# Replacements in a nanobody against a Janibacter DUF2470 protein

Target, a DUF2470 domain-containing protein from Janibacter: MKDWAELARTVVAGASAIDIGILGRRAPVARHATDAAGAILFALEEVAPECAHLVRPGQRGPLVDAGASDVSSVPHRGRVRGRVELTGRAQVMTEPVCEELLEHLGLTEGQPVARLVPDTITLEWSVECRATRPALVDVAACDYVAAEVDPLAGWQDGWITHLDGSHREDLRRLVEREVQPVATVRPVLADADGLVLREYVGTCRRDIRVEWSRPVGCGCEAQAALRSLLSVTARG

Starting nanobody: QVQLVESGGGLVRTGGSLRLSCAASGSISRIVIAKWYRQAPGLQREWIATIYRNGLTDYASSVEGRFTGSRENEETVYLYLNNLEPEDTAVYYCEVLISGPWQYYWGQGTQVTVSS

Backbone model:
């Protein structure tokens, strides 16, 4: 069963850039972070430097919208696995910001860090969808705050790219009873619960989830879980 | 191919009301966020209202209490302009985020003129 809040957190945390919109301006922000509640931290000056004075500590800031896309490194015909659109108000952080965060955001001492706490979250998710249309889900803000990021996020794209380049026949064997003989099978996503493989037959596609025997918490466990699945398939 | 159709502008006397509409069309057109802006001659474009998919709305202080945004369905939003004053004279624009392409689209604008 899909945990939509976890997926939304994972899309935001893993995005290489987030599109930030404020007061009619919009820019991709490559340097961003999320805190434990999933709020987005960014440099307001990268998007709208003239608006820095409007986002003050303790004041209701302007409306900000943020868009994040989860784009597969495997060259599928449709590479976007999901998209999150968030909206809320930004506030300048009132507490001291550590040097590591400032460096990550490309800022120096004295430059403000904006914090966007989402009021609304919309997730579009295309992985494991049967219809020709992705799922479009409104995620409750309380569920978003409480959710965790998938432990394989950030690592899994390099792994599935390697699997796609070097291990396609092994992956096909995992789902051989479920796919058509002429189908092409490529990996699309790996997460704590399994590996999603995409079957292509002509212009048609569908996704098949292969579950690990138990949830994994890191890349090493995922690799071991895959080896275990492949050894069982070979014996069968 | 997303197309936006704005309507509802016109000439109205001080104290009058208008309803602006913004409708998205195309084979799949779902408005996730709709924003309303206005631009008076010689001035910069001013954000005035945002309408979210889940019904939440927000307003600029200049129009709060007089203007009301609402969503009719996934393809159409309204902006009700009440107690209009000559200072509200402007071209009103909608900007919408459409799911699927996940891009913002602008309407062509509709003129609102408030006479004394």
């Amino acid at each position: 069963m899909k945990d939509w809040a976890e997926l939304a957190r994972t899309v935001v945390a893993g995005a290489s850039a987030i599109d930030i919109g404020i007061l009619g301006r919009r820019a991709p922000v490559a340097r961003h972070a999320t805190d434990a509640a999933g709020a987005i931290l960014f440099a307001l000056e990268e998007v709208a430097p003239e608006c820095a004075h409007l986002v003050r500590p303790g004041q209701r800031g302007p409306l900000v919208d943020a868009g994040a896309s989860d784009v597969s490194s495997v060259p599928h015909r449709g590479r976007v696995r999901g998209r999150v659109e968030l909206t809320g108000r930004a506030q300048v952080m009132t507490e001291p910001v550590c040097e590591e965060l400032l460096e990550h955001l490309g800022l120096t001492e004295g430059q403000p860090v904006a914090r966007l706490v989402p009021d609304t979250i919309t997730l579009e998710w295309s992985v494991e969808c049967r219809a020709t249309r992705p799922a479009l889900v409104d995620v409750a803000a309380c569920d978003y705050v409480a959710a965790e990021v998938d432990p394989l996020a950030g690592w899994q794209d390099g792994w599935i790219t390697h699997l796609d380049g070097s291990h396609r026949e092994d992956l096909r064997r995992l789902v051989e009873r479920e796919v058509q003989p002429v189908a092409t099978v490529r990996p699309v996503l790996a997460d704590a619960d399994g590996l999603v493989l995409r079957e292509y037959v002509g212009t048609c596609r569908r996704d098949i989830r292969v579950e690990w025997s138990r949830p994994v918490g890191c890349g090493c466990e995922a690799q071991a879980a895959l080896r275990s699945l492949l050894s069982v398939t070979a014996r069968g | 191919q997303v197309q936006l159709v704005e309507s509802g502008g016109g000439l109205v006397r001080t104290g009058g009301s208008l309803r602006l509409s913004c409708a998205a069309s195309g084979s799949i057109s779902r408005i996730v966020i709709a924003k309303w802006y206005r631009q008076a001659p010689g001035l910069q474009r001013e954000w005035i209202a945002t309408i979210y998919r889940n019904g939440l709305t927000d307003y600029a202080s200049s129009v709060e209490g007089r203007f009301t945004g609402s969503r009719e369905n996934e393809e159409t939003v309204y902006l009700y302009l009440n107690n209009l004053e000559p200072e509200d004279t402007a071209v009103y624009y909608c900007e919408v985020l459409i799911s699927g392409p996940w891009q913002y689209y602008w309407g062509q604008g509709t003129q609102v003129t408030v006479s004394s």

The site lay mostly on target strands, which presented acidic Asp65, Glu85, Glu124 and Asp138, basic Arg26 and Arg83, and uncharged Thr87, Thr120 and Leu136. Target loops added Gly24 and Leu63.

Numbering is sequential along each chain, and residues below are the nanobody's unless marked as the target's. All structures and binding outcomes were computed, not measured.

## 1. Asp58Asn

Asp58Asn, in CDR2, ranked far worse than the start and was dropped. Asp58 had formed a salt bridge with target Arg89, and with the neutral amide the nanobody could not be placed reliably. Losing the charge without a compensating contact may have been the cost.

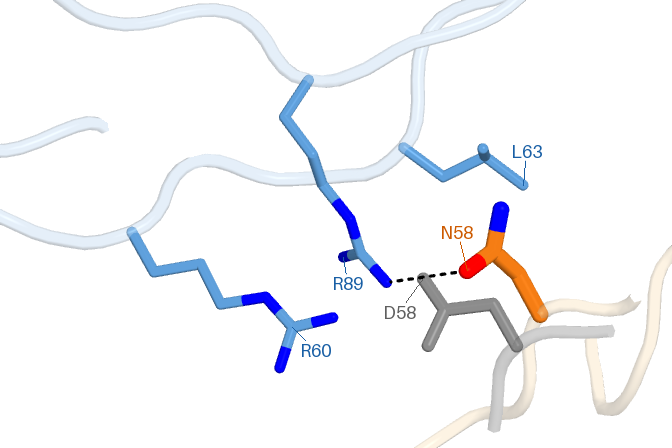
Asp58Asn near target Arg60, Leu63 and Arg89, with the old side chain gray, the new one orange and target residues blue. In every panel, a dashed line is a polar contact in that particular model; the text counts only contacts that most of the models share.

## 2. Tyr52Ser, Asp58Val, Leu97Asn

With Tyr52Ser and Asp58Val in CDR2 and Leu97Asn in CDR3, predicted binding was about unchanged, and the start remained the current lead. Tyr52 had rested against target Leu63 and Thr87, whereas serine hydrogen-bonded to target Thr87 and touched target Thr120. Asn97 turned leucine's packing against target Glu85 into a hydrogen bond.

Val58 exchanged the salt bridge for nonpolar contact with target Leu63, and Ile33 gained contact with target Thr87. The bridge was thus dispensable here, perhaps because the new contacts offset it.

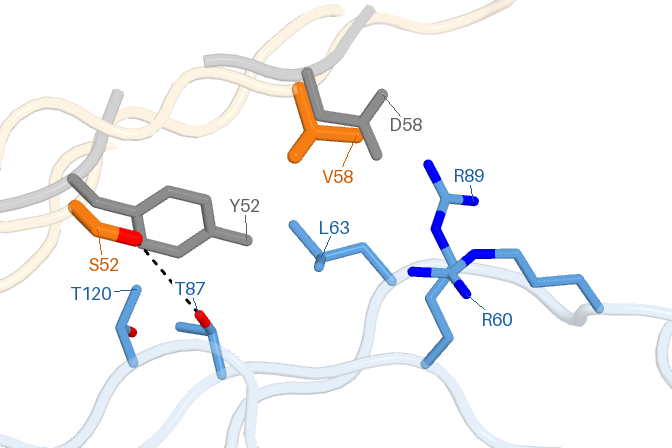
Tyr52Ser and Asp58Val with target Arg60, Leu63, Thr87, Arg89 and Thr120.

## 3. Ile28Trp, Leu97Asn, Trp102Glu

Combining Ile28Trp in CDR1 with Leu97Asn and Trp102Glu in CDR3 sent computed binding sharply down. No dependable complex emerged, and the mutant was discarded. Ile28 had only grazed target Arg133, and Leu97Asn had been tolerated in mutant 2. Trp102 had covered target Arg83, Glu85, Glu124 and Leu136, with a hydrogen bond to target Glu124. Swapping that broad ring for a carboxylate among glutamates was the likeliest cause, though it was not isolated.

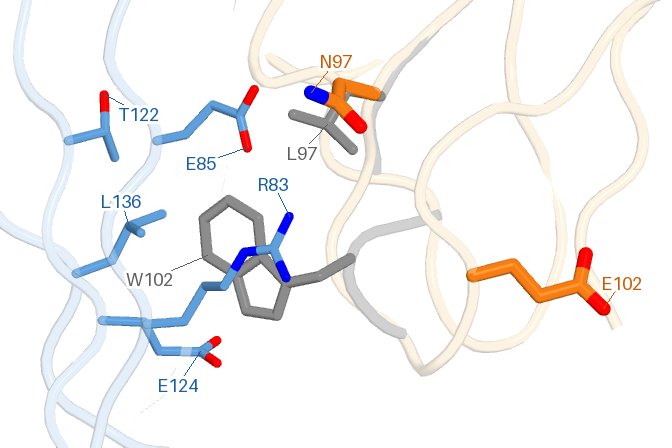
Trp102Glu and Leu97Asn laid onto the earlier design's pose, with target Arg83, Glu85, Glu124 and Leu136.

## 4. Glu95Leu, Ser99Asp

The CDR3 pair Glu95Leu and Ser99Asp was computed to be strongly unfavorable and was not kept. Glu95 had made no consistent target contact, while Ser99 had lain against target Leu136. Aspartate may have been repelled by nearby target Glu124, but the binding geometry was uncertain and either replacement could have been responsible.

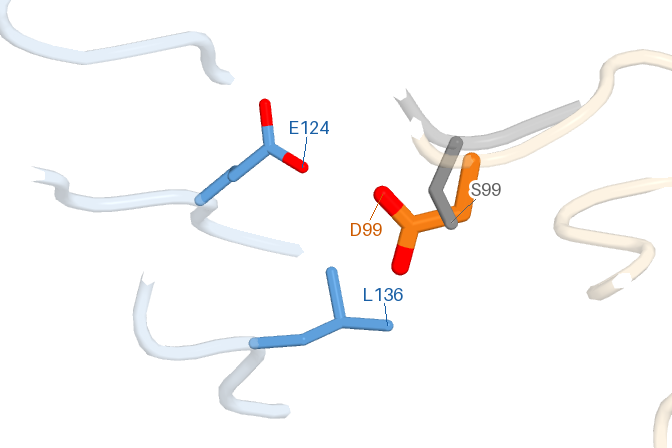
Ser99Asp overlaid on the earlier design's pose, beside target Glu124 and Leu136.

## 5. Thr50Phe, Glu95Trp, Ser99Asn

The mutant carrying Thr50Phe in CDR2 with Glu95Trp and Ser99Asn in CDR3 was predicted to bind far more weakly and was set aside. Of the original residues, only Ser99 had held a steady contact, with target Leu136. The added aromatic bulk might have disturbed the loops, but there was no trustworthy arrangement to confirm this.

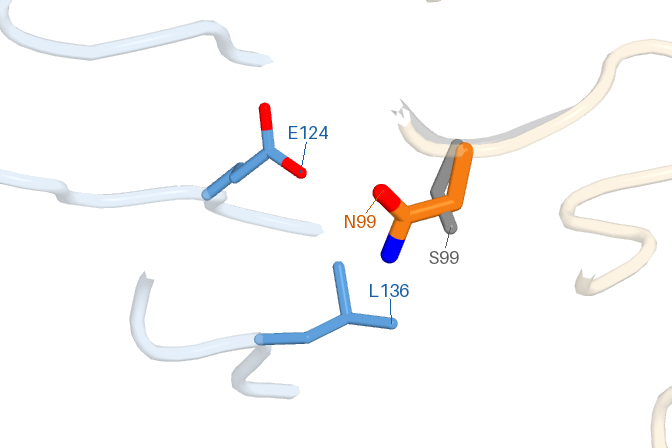
Ser99Asn placed on the earlier design's pose, with target Glu124 and Leu136.

## 6. Lys35Gly, Asn54His

Lys35Gly in CDR1 and Asn54His in CDR2 improved predicted binding, and this mutant became the current lead. Lys35 had paired with target Asp65 but also sat near the positive charge of target Arg26, and glycine removed both interactions. His54 settled against target Thr120, which asparagine had only brushed.

Elsewhere, Ile33 lost its packing against target Glu85, as did Trp102 against target Leu136. Relieved repulsion, better packing at position 54, or both may have outweighed the losses.

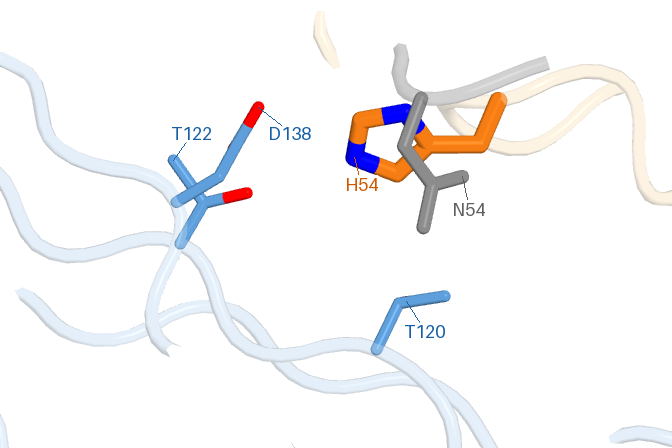
Asn54His with target Thr120, Thr122 and Asp138.

## 7. Trp102Tyr

Predicted binding was greatly reduced by Trp102Tyr in CDR3, so tryptophan stayed. The indole had spanned target Arg83, Glu85 and Glu124 and hydrogen-bonded to the last. Tyrosine gave no convincing bound structure, suggesting that this patch needed the indole's size or geometry as well as aromatic character.

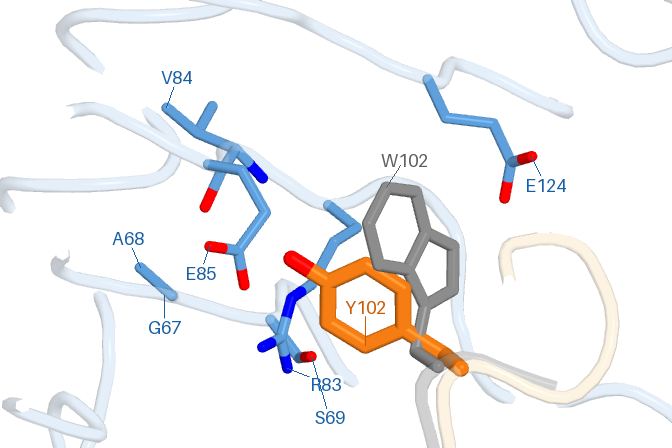
Trp102Tyr superimposed on the earlier design's pose, with target residues including Ser69, Arg83, Glu85 and Glu124.

## 8. Ile33Asn, Ser99Lys

Ile33Asn in CDR1 with Ser99Lys in CDR3 ranked far worse, leaving the current lead in place. Ile33 had leaned on target Asp65, and Ser99 had scarcely reached target Glu124. Although an amide and an amine can both pair with carboxylates, the mutant had no well-defined placement, and the contacts did not explain why.

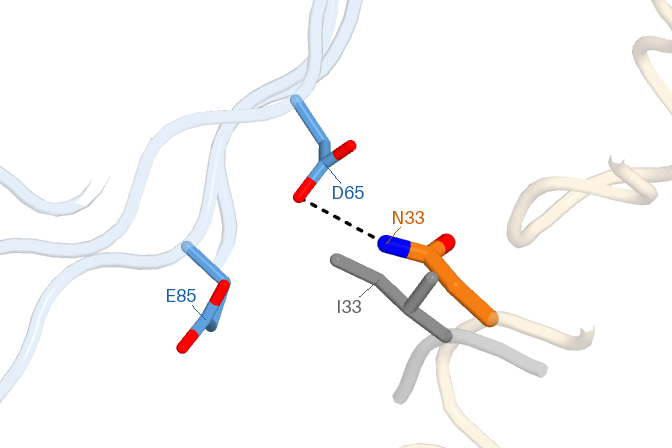
Ile33Asn beside target Asp65 and Glu85.

## 9. Tyr52Phe

Computed binding stayed about level with Tyr52Phe in CDR2, which was not adopted. Phenylalanine lay against target Leu63, Asp65 and Thr87 just as tyrosine had, so the hydroxyl appeared to add little in this lead.

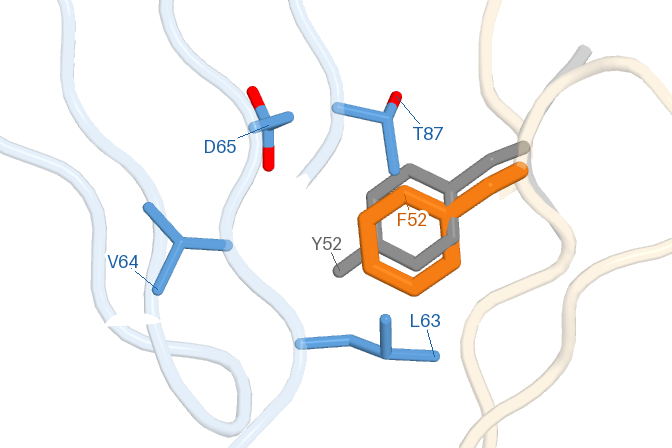
Tyr52Phe with target Leu63, Val64, Asp65 and Thr87.

## 10. Ile33Ala

On its own, Ile33Ala in CDR1 was computed to be highly unfavorable and was rejected. Trimming the side chain that had met target Asp65 to a methyl left no credible complex. Position 33 apparently needed more bulk or reach, which may also have mattered in mutant 8.

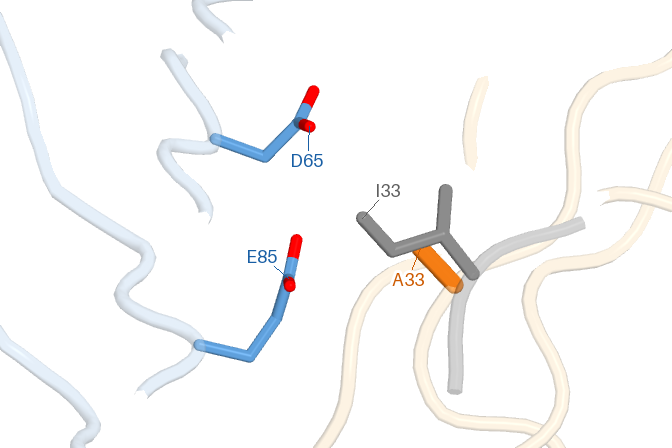
Ile33Ala near target Asp65 and Glu85.

## 11. Leu56Ile, Thr57Phe, Ser99His

After Leu56Ile and Thr57Phe in CDR2 and Ser99His in CDR3, computed binding went far down, and none was carried forward. Leu56 had packed against target Leu63, while Thr57 and Ser99 had only skimmed target Leu63 and Glu124, respectively. The mutant's orientation was unresolved. Like the earlier mutants replacing Ser99, it carried other changes that obscured the cause.

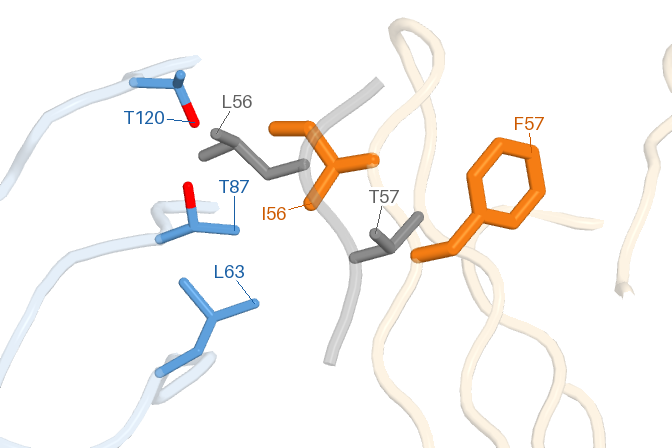
Leu56Ile and Thr57Phe with target Leu63, Thr87 and Thr120.

## 12. His54Arg, Leu56Ile, Thr57Ile

With His54Arg, Leu56Ile and Thr57Ile, all in CDR2, the nanobody was predicted to bind more tightly and became the current lead. Arg54 kept the contact with target Thr120, and its long, positive side chain reached target Asp138 to form a salt bridge. Ile56 touched target Leu63 more lightly than leucine had, and Ile57 made no lasting contact.

Tyr52 gained a hydrogen bond to target Asp65, while Asp58 lost one to the backbone of target Leu63. Ile33 and Trp102 lost packing against target Asp65 and Glu85, respectively. The new bridge plausibly explained the gain, but Arg54 was not tested alone.

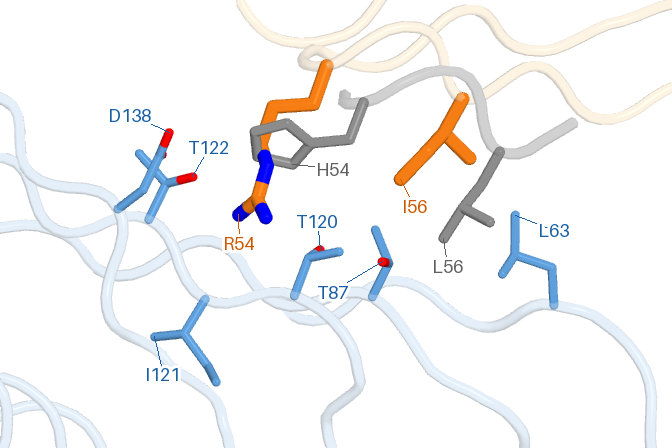
His54Arg and Leu56Ile with target residues including Leu63, Thr87, Thr120 and Asp138.

## 13. Ile33Lys

Ile33Lys in CDR1 was computed to be favorable and joined the current lead. By then isoleucine made only glancing contact with target Asp65 and Glu85, whereas lysine formed salt bridges with both. Lysine probably succeeded by combining reach with a complementary charge, which the shorter, neutral alanine and asparagine had lacked.

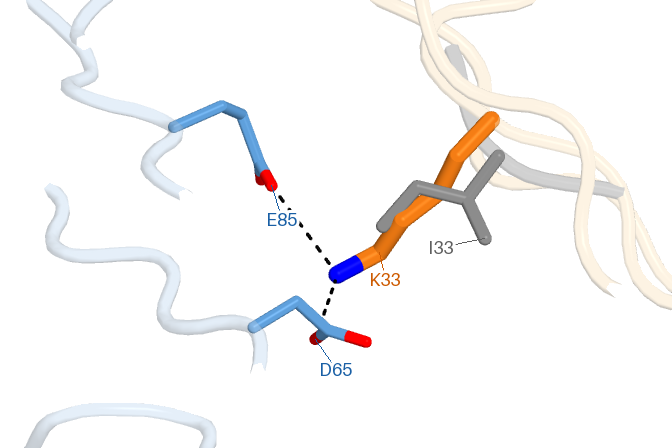
Ile33Lys with target Asp65 and Glu85.

## 14. Tyr104Ala

The CDR3 replacement Tyr104Ala ranked far worse, so tyrosine was retained. Its ring had rested on target Arg26, a contact alanine did not maintain. Salt bridges from Glu95 to target Arg26 and from Arg30 to target Glu124 also vanished, and Lys33 came near the like charge of target Arg26.

New packing of Arg30 against target Leu136 and a bridge from Arg53 to target Asp138 did not compensate. The ring may have helped organize the surrounding charges.

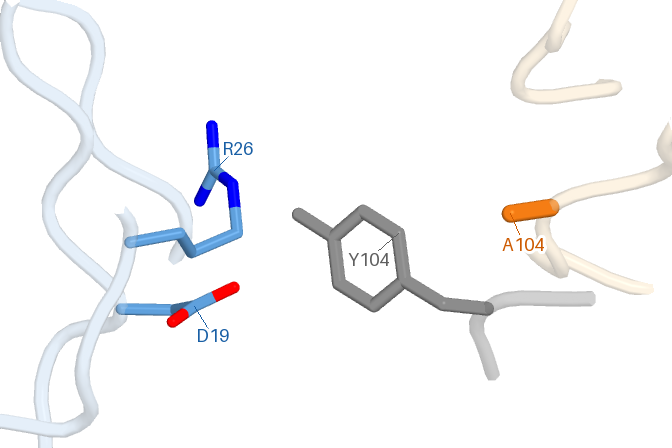
Tyr104Ala with target Asp19 and Arg26.

## Final design and target preferences

Mutant 13 was the best overall and ranked far better than the start, with a confidently predicted interface. It carried Ile33Lys, Lys35Gly, Asn54Arg, Leu56Ile and Thr57Ile.

Final nanobody: QVQLVESGGGLVRTGGSLRLSCAASGSISRIVKAGWYRQAPGLQREWIATIYRRGIIDYASSVEGRFTGSRENEETVYLYLNNLEPEDTAVYYCEVLISGPWQYYWGQGTQVTVSS

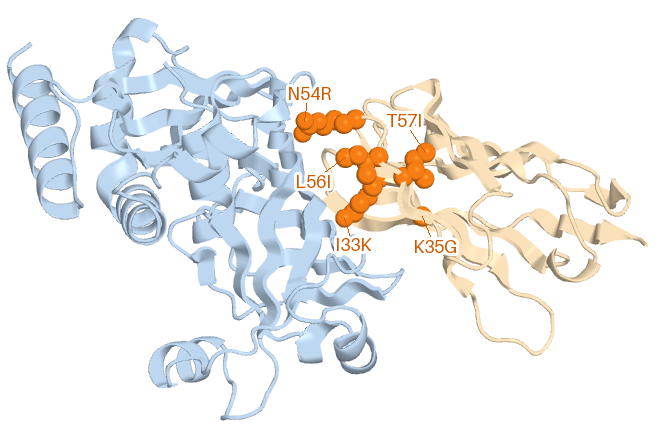
The whole final complex, with the target pale blue, the nanobody pale orange and side chains that differ from the start as orange spheres.

The predictions favored long, positive side chains facing the target's acids: Lys33 at target Asp65 and Glu85, Arg54 at target Asp138, and the original Arg30 at target Glu124. Only Lys33 was tested in isolation. Near target Arg26, the favored design kept the acidic partner Glu95 and lacked Lys35.

They also favored keeping large aromatics, with Trp102 against target Val80, Arg83 and Glu124, and Tyr104 against target Arg26. Position 52 was more permissive, accepting phenylalanine or, in combination, serine.

The computed results argued against shrinking positions 33, 102 or 104, and against Asp58Asn alone. Replacing Ser99 or Glu95 also looked best avoided, though that evidence came only from combined replacements.